The surface covered by this nanobody combined strands and loops of the peptidase family U32 C-terminal domain-containing protein. The strands supplied aromatic and small hydrophobic side chains, while the loops carried mostly charged and polar ones. All structures and binding outcomes described here were computed, and none came from an experiment.

Target sequence: MSGNRIGKVTHYFDRISVAVLELTDKIRVGDTLHFLGHATDFKQEVKSLQIEHQNVDEARPGQDVALKVAQKVHPNDAVFKITGEEL

Starting nanobody: QVQLVESGGGLVQAGGSLRLACIASGRTDDVGFLAWFRQAPGKEREFVAAIDTIRGKTYYGESVKGRFTISRDNAKNTVYLQMNRLKPEDTAVYFCAARIDYLTLSFSPSAFDFWGQGTQVTVSS

Numbering ran sequentially along each chain, without an antibody scheme. At the start, binder I54 and Y102 lay against target F13, and binder F33, D52, Y102 and L105 gathered around target H53. Binder D30, R55 and K57 formed salt bridges with target R15, D64 and E52, respectively. Each round was compared with the best design so far, called the reference.

In round 1, predicted affinity after Y59F was about unchanged. This CDR2 tyrosine only grazed target H53, as did the phenylalanine, so its hydroxyl seemed dispensable. Elsewhere, target R15 lost both its salt bridge to binder D30 and its like-charge neighbour, binder R27. The starting design remained the reference.

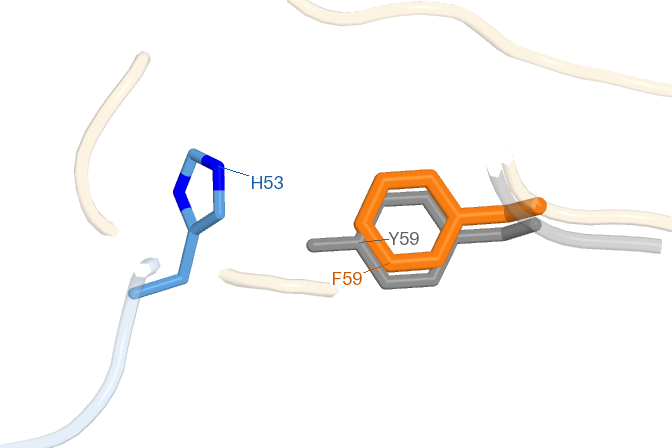
Y59F beside target H53, with the old side chain gray, the new one orange and the target residue blue. These views use one predicted model apiece and draw its polar contacts as dashes; the text follows the consensus of the predictions, so the two can differ.

In round 2, the D52T variant came out far behind the reference in predicted affinity. The CDR2 aspartate had rested against target H53 and hydrogen-bonded to it, whereas the variant could not be placed reliably. A neutral, branched threonine probably could not stand in for the carboxylate, and D52 stayed.

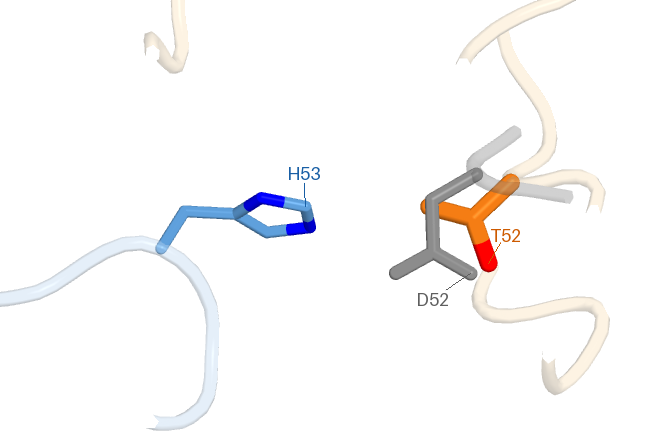
D52T beside target H53.

Round 3 combined D29S and R55H, and the variant was predicted to bind more tightly. In CDR1, serine preserved the backbone hydrogen bond to target H11. In CDR2, histidine still lay against target D64 but exchanged the salt bridge for a hydrogen bond. Target R15 again lost its bridge to binder D30 and its proximity to binder R27. Neither replacement could be credited alone, and both entered the new reference.

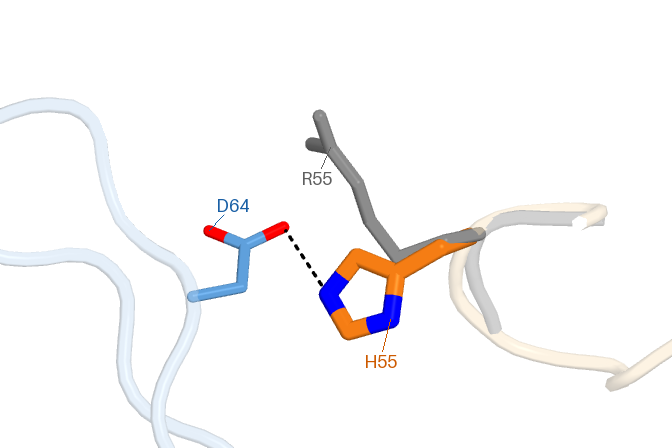
R55H beside target D64.

In round 4, S108A left computed affinity about where it was. Neither serine nor alanine at this CDR3 position made lasting contact with the target. Binder H55 lost its hydrogen bond to target D64, and binder K57 its packing against target E52, apparently at little cost. The reference was retained.

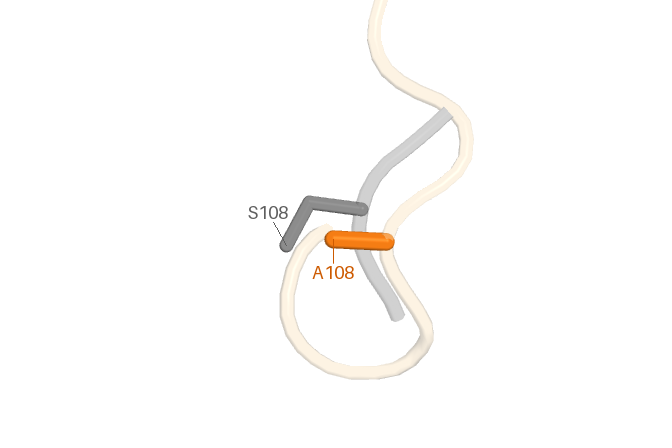
S108A, with no target residue near enough to draw.

In round 5, the modelled affinity of D101K fell far below that of the reference. The CDR3 aspartate had only brushed target I16, and the variant had no dependable pose, so contacts did not explain the loss. Reversing the charge may have disturbed the binder loop or repelled target R15. D101 was kept.

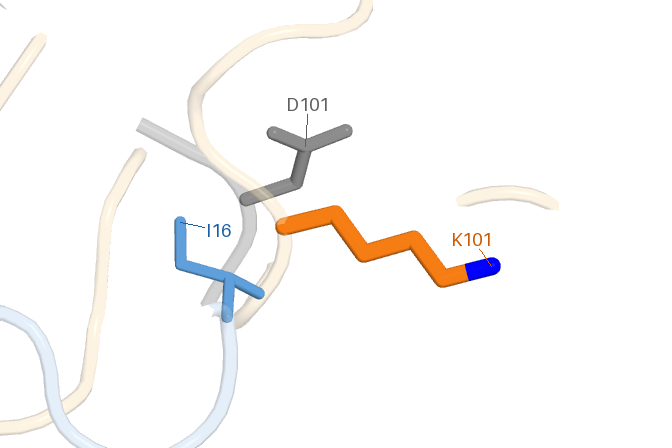
D101K beside target I16.

Round 6 tried S106N, which was predicted to bind about as tightly as the reference. This CDR3 position had no stable target partner before or after, consistent with its tolerating another small polar residue. The replacement was not adopted.

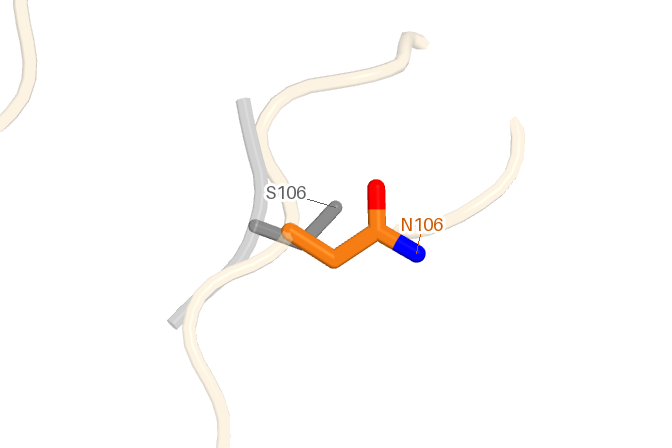
S106N, with no target residue near enough to draw.

In round 7, G32D, T53V and I100L together sharply reduced predicted affinity. Binder G32 and T53 had skimmed target F13, and I100 had lightly touched target R15 and I16. The variant gave no trustworthy pose and was dropped. Placing a charge near an aromatic ring, removing a hydroxyl or shifting a branch could each have contributed.

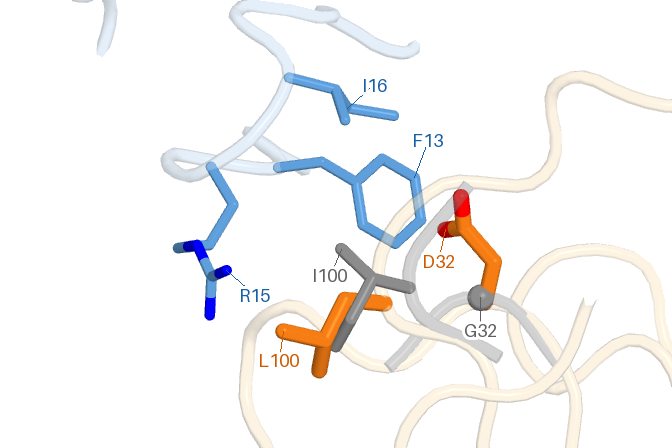
G32D and I100L overlaid on the reference pose, with target F13, R15 and I16.

In round 8, the variant carrying R27G, H55S and S108A came out ahead in predicted affinity. Glycine gave up the salt bridge that R27 made with target D14 in the reference. Serine hardly reached target D64, where histidine had packed and hydrogen-bonded, and A108 still had no steady partner.

Meanwhile, binder D30 regained its salt bridge with target R15 and added a hydrogen bond to that residue's backbone, although binder D52 and K57 lost packing against target H53 and E52. A better seated CDR1 may have outweighed the losses. S108A alone had been neutral, which pointed toward the other replacements without separating them. All three were carried forward.

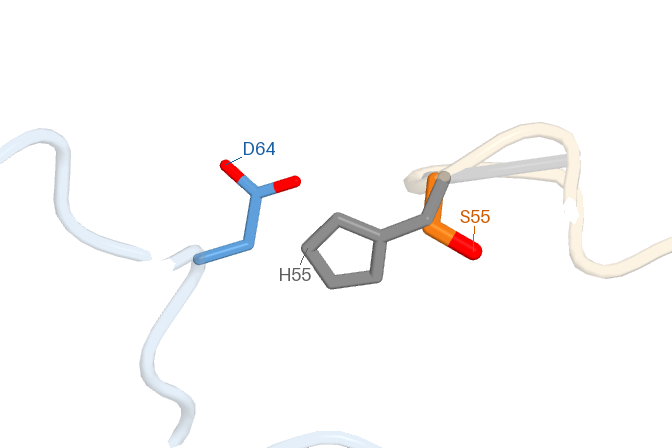
H55S beside target D64.

Round 9 introduced L103M, which was predicted to bind more tightly than the reference. The CDR3 leucine had packed against target V18 and Q50. Methionine kept both, reached target A66 and gained a backbone hydrogen bond with Q50. Its longer, unbranched chain probably followed this largely hydrophobic patch more closely and let the backbone settle. This variant became the reference.

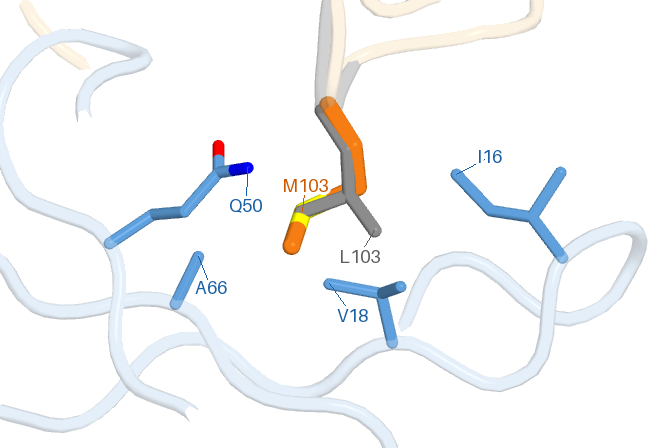
L103M with target I16, V18, Q50 and A66.

In round 10, predicted affinity dropped steeply after M103N. Methionine had covered target V18, Q50 and A66, but with asparagine no reliable complex emerged. A short polar amide was presumably a poor partner for valine and alanine, whose side chains offer no hydrogen bonds to replace those with water. M103 stayed.

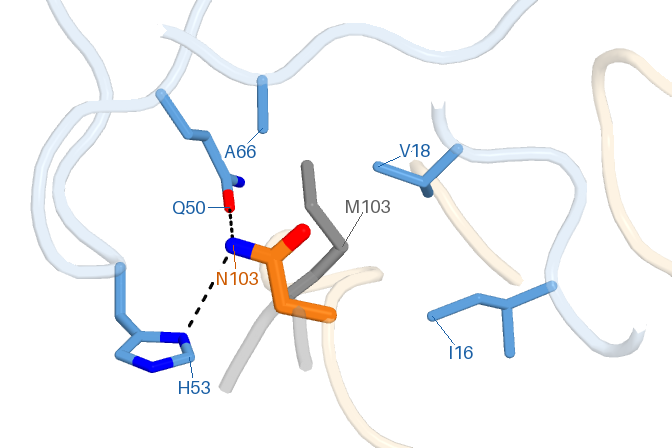
M103N with target I16, V18, Q50, H53 and A66.

In round 11, D30L with D52N came out far behind in computed affinity. Binder D30 had nestled against target D14 and R15, bonding to their backbone and pairing with the arginine despite the nearby negative charge of D14. Binder D52 had hydrogen-bonded to target H53. Losing either carboxylate could have explained the lack of a convincing pose, and the pair was discarded.

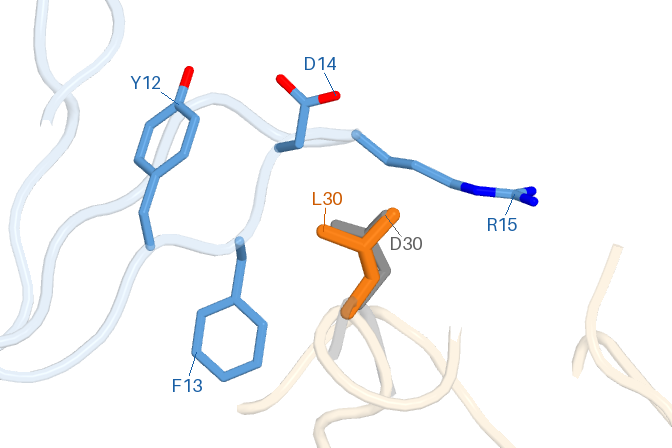
D30L overlaid on the reference pose, with target Y12, F13, D14 and R15.

Round 12 combined S29R, D30Q and F33L, and binding was predicted to be much weaker. The replacements put a bulky cation near target H11, removed the charge facing target R15 and took an aromatic ring away from target H53. With no settled pose and no single replacement to compare, the cause remained open. None was kept.

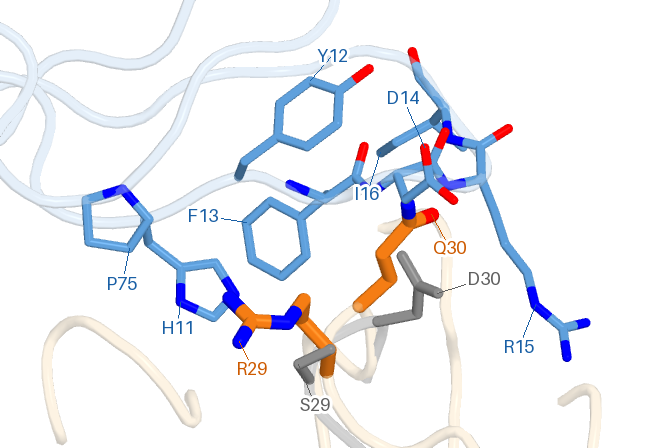
D30Q and S29R overlaid on the reference pose, with target residues including H11, D14 and R15.

In round 13, modelled affinity after G32S, Y59K and Y102G was greatly reduced. Binder G32 and Y59 had been marginal contacts, whereas Y102 had lain against target F13, H53 and A66, with a backbone hydrogen bond to H53. Removing that ring was a plausible cause, though not an isolated one. The variant could not be positioned reliably and was set aside.

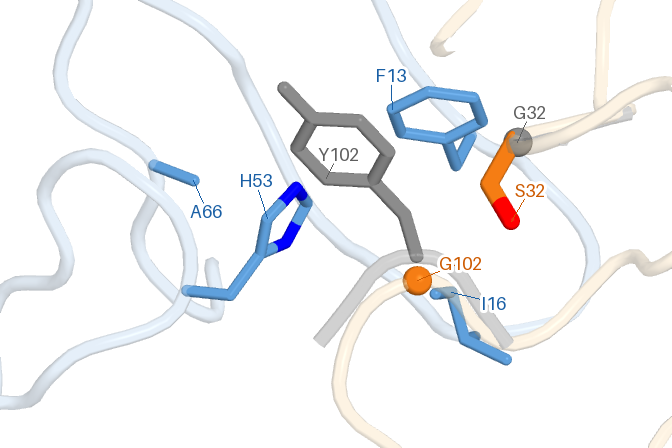
Y102G and G32S overlaid on the reference pose, with target F13, I16, H53 and A66.

In round 14, the S29L, D30E and D52Q variant trailed far behind in predicted affinity. The original residues had hydrogen-bonded to target H11, the D14 and R15 backbone, and H53, respectively, and no credible pose replaced that arrangement. Glutamate preserved the charge at position 30, but its extra length, or either accompanying replacement, may have spoiled the geometry. The reference stood.

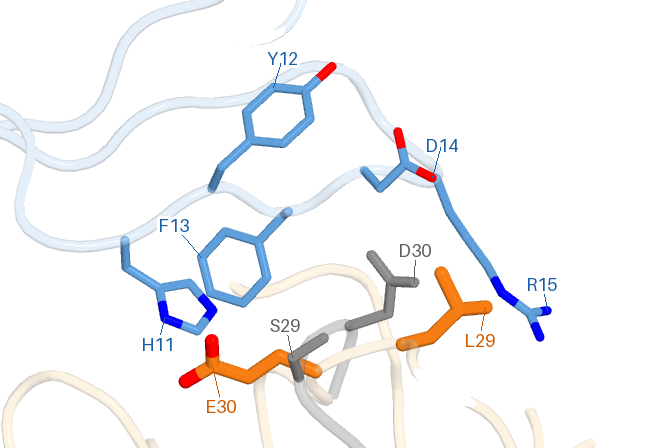
D30E and S29L overlaid on the reference pose, with target H11, Y12, F13, D14 and R15.

Round 15 brought S29D, V31L and M103L, and the variant was expected to bind far less tightly. Binder position 29 kept its backbone hydrogen bond to target H11, and position 31 still grazed target F13. Leucine at 103 lost the contact with target A66 and the backbone bond to Q50, undoing the gains of round 9. That probably explained part of the decline, though the other replacements may have added to it. All were dropped.

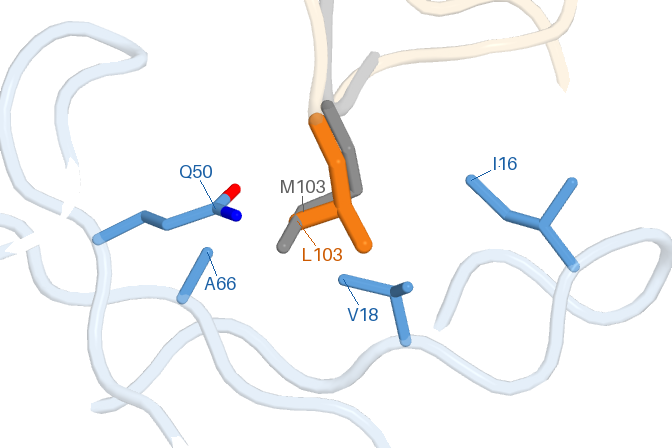
M103L with target I16, V18, Q50 and A66.

In round 16, I54L strongly reduced predicted affinity. Both isomers at this CDR2 position sat against target H11, F13 and V20, but with leucine, binder Y102 lost its packing against target A66. Moving the branch may have shifted the fit across the interface, although the contacts only partly explained so large a loss. I54 was retained.

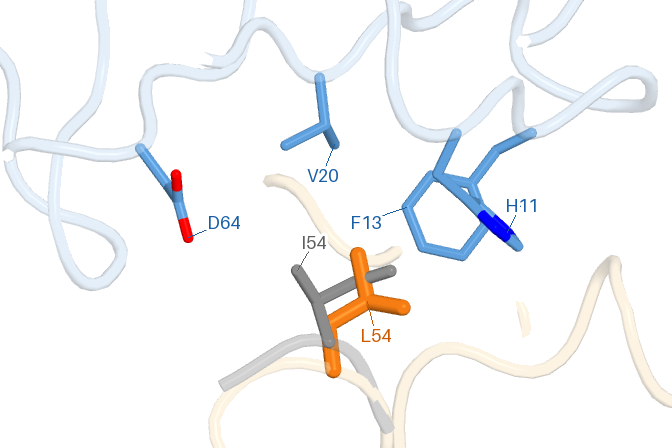
I54L with target H11, F13, V20 and D64.

In round 17, D52P, I54L and Y59H together came out far behind in computed affinity, with no dependable pose. Proline could not supply the aspartate's hydrogen bond to target H53, and I54L had already been costly alone. Binder Y59 had only brushed H53, and the effect of histidine there was unresolved. The reference was unchanged.

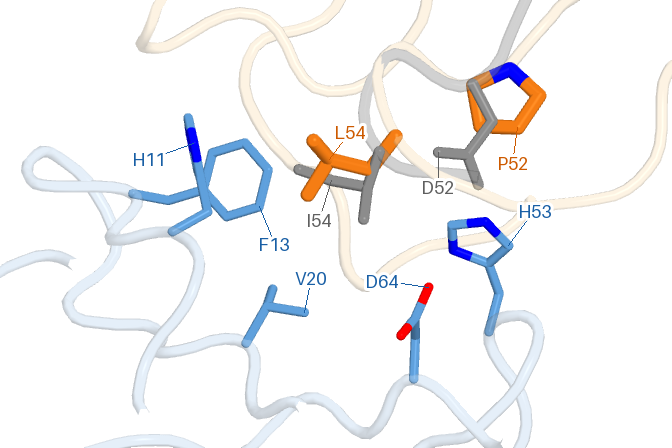
I54L and D52P with target H11, F13, V20, H53 and D64.

The best design overall was the one from round 9, carrying R27G, D29S, R55S, L103M and S108A relative to the start. It was predicted to bind far better than the starting nanobody, and its interface was modelled with confidence.

Final sequence: QVQLVESGGGLVQAGGSLRLACIASGGTSDVGFLAWFRQAPGKEREFVAAIDTISGKTYYGESVKGRFTISRDNAKNTVYLQMNRLKPEDTAVYFCAARIDYMTLSFAPSAFDFWGQGTQVTVSS

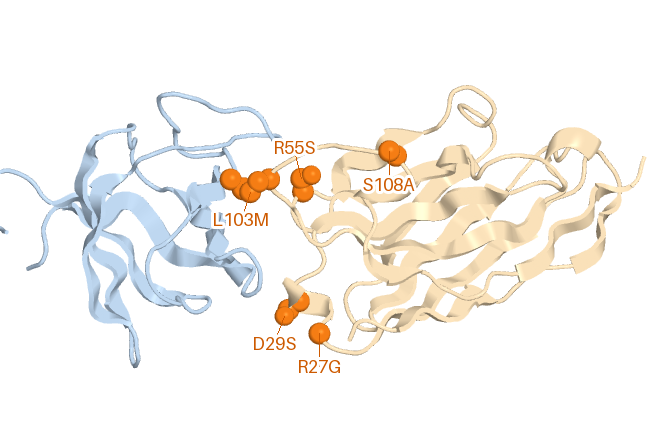
The whole final complex, with the target pale blue, the binder pale orange and side chains that differ from the start as orange spheres.

Against this target, the predictions favored closely fitted hydrophobic side chains on the binder: isoleucine at 54 against target H11, F13 and V20, tyrosine at 102 against F13, H53 and A66, and methionine at 103 across V18, Q50 and A66. They also favored aspartate at 52 facing target H53, with binder F33 and L105 alongside. Aspartate at 30 appeared to suit the target loop at D14 and R15, although D30, like Y102, was replaced only in combinations. Binder S29, K57 and I100 completed the interface at target H11, E52 and R15.

The binder's arginines at 27 and 55 were dispensable, and conservative replacements at 59, 106 and 108 made little difference. The predictions argued against threonine at 52, lysine at 101, a short polar residue at 103, and even the seemingly mild exchange of isoleucine for leucine at 54.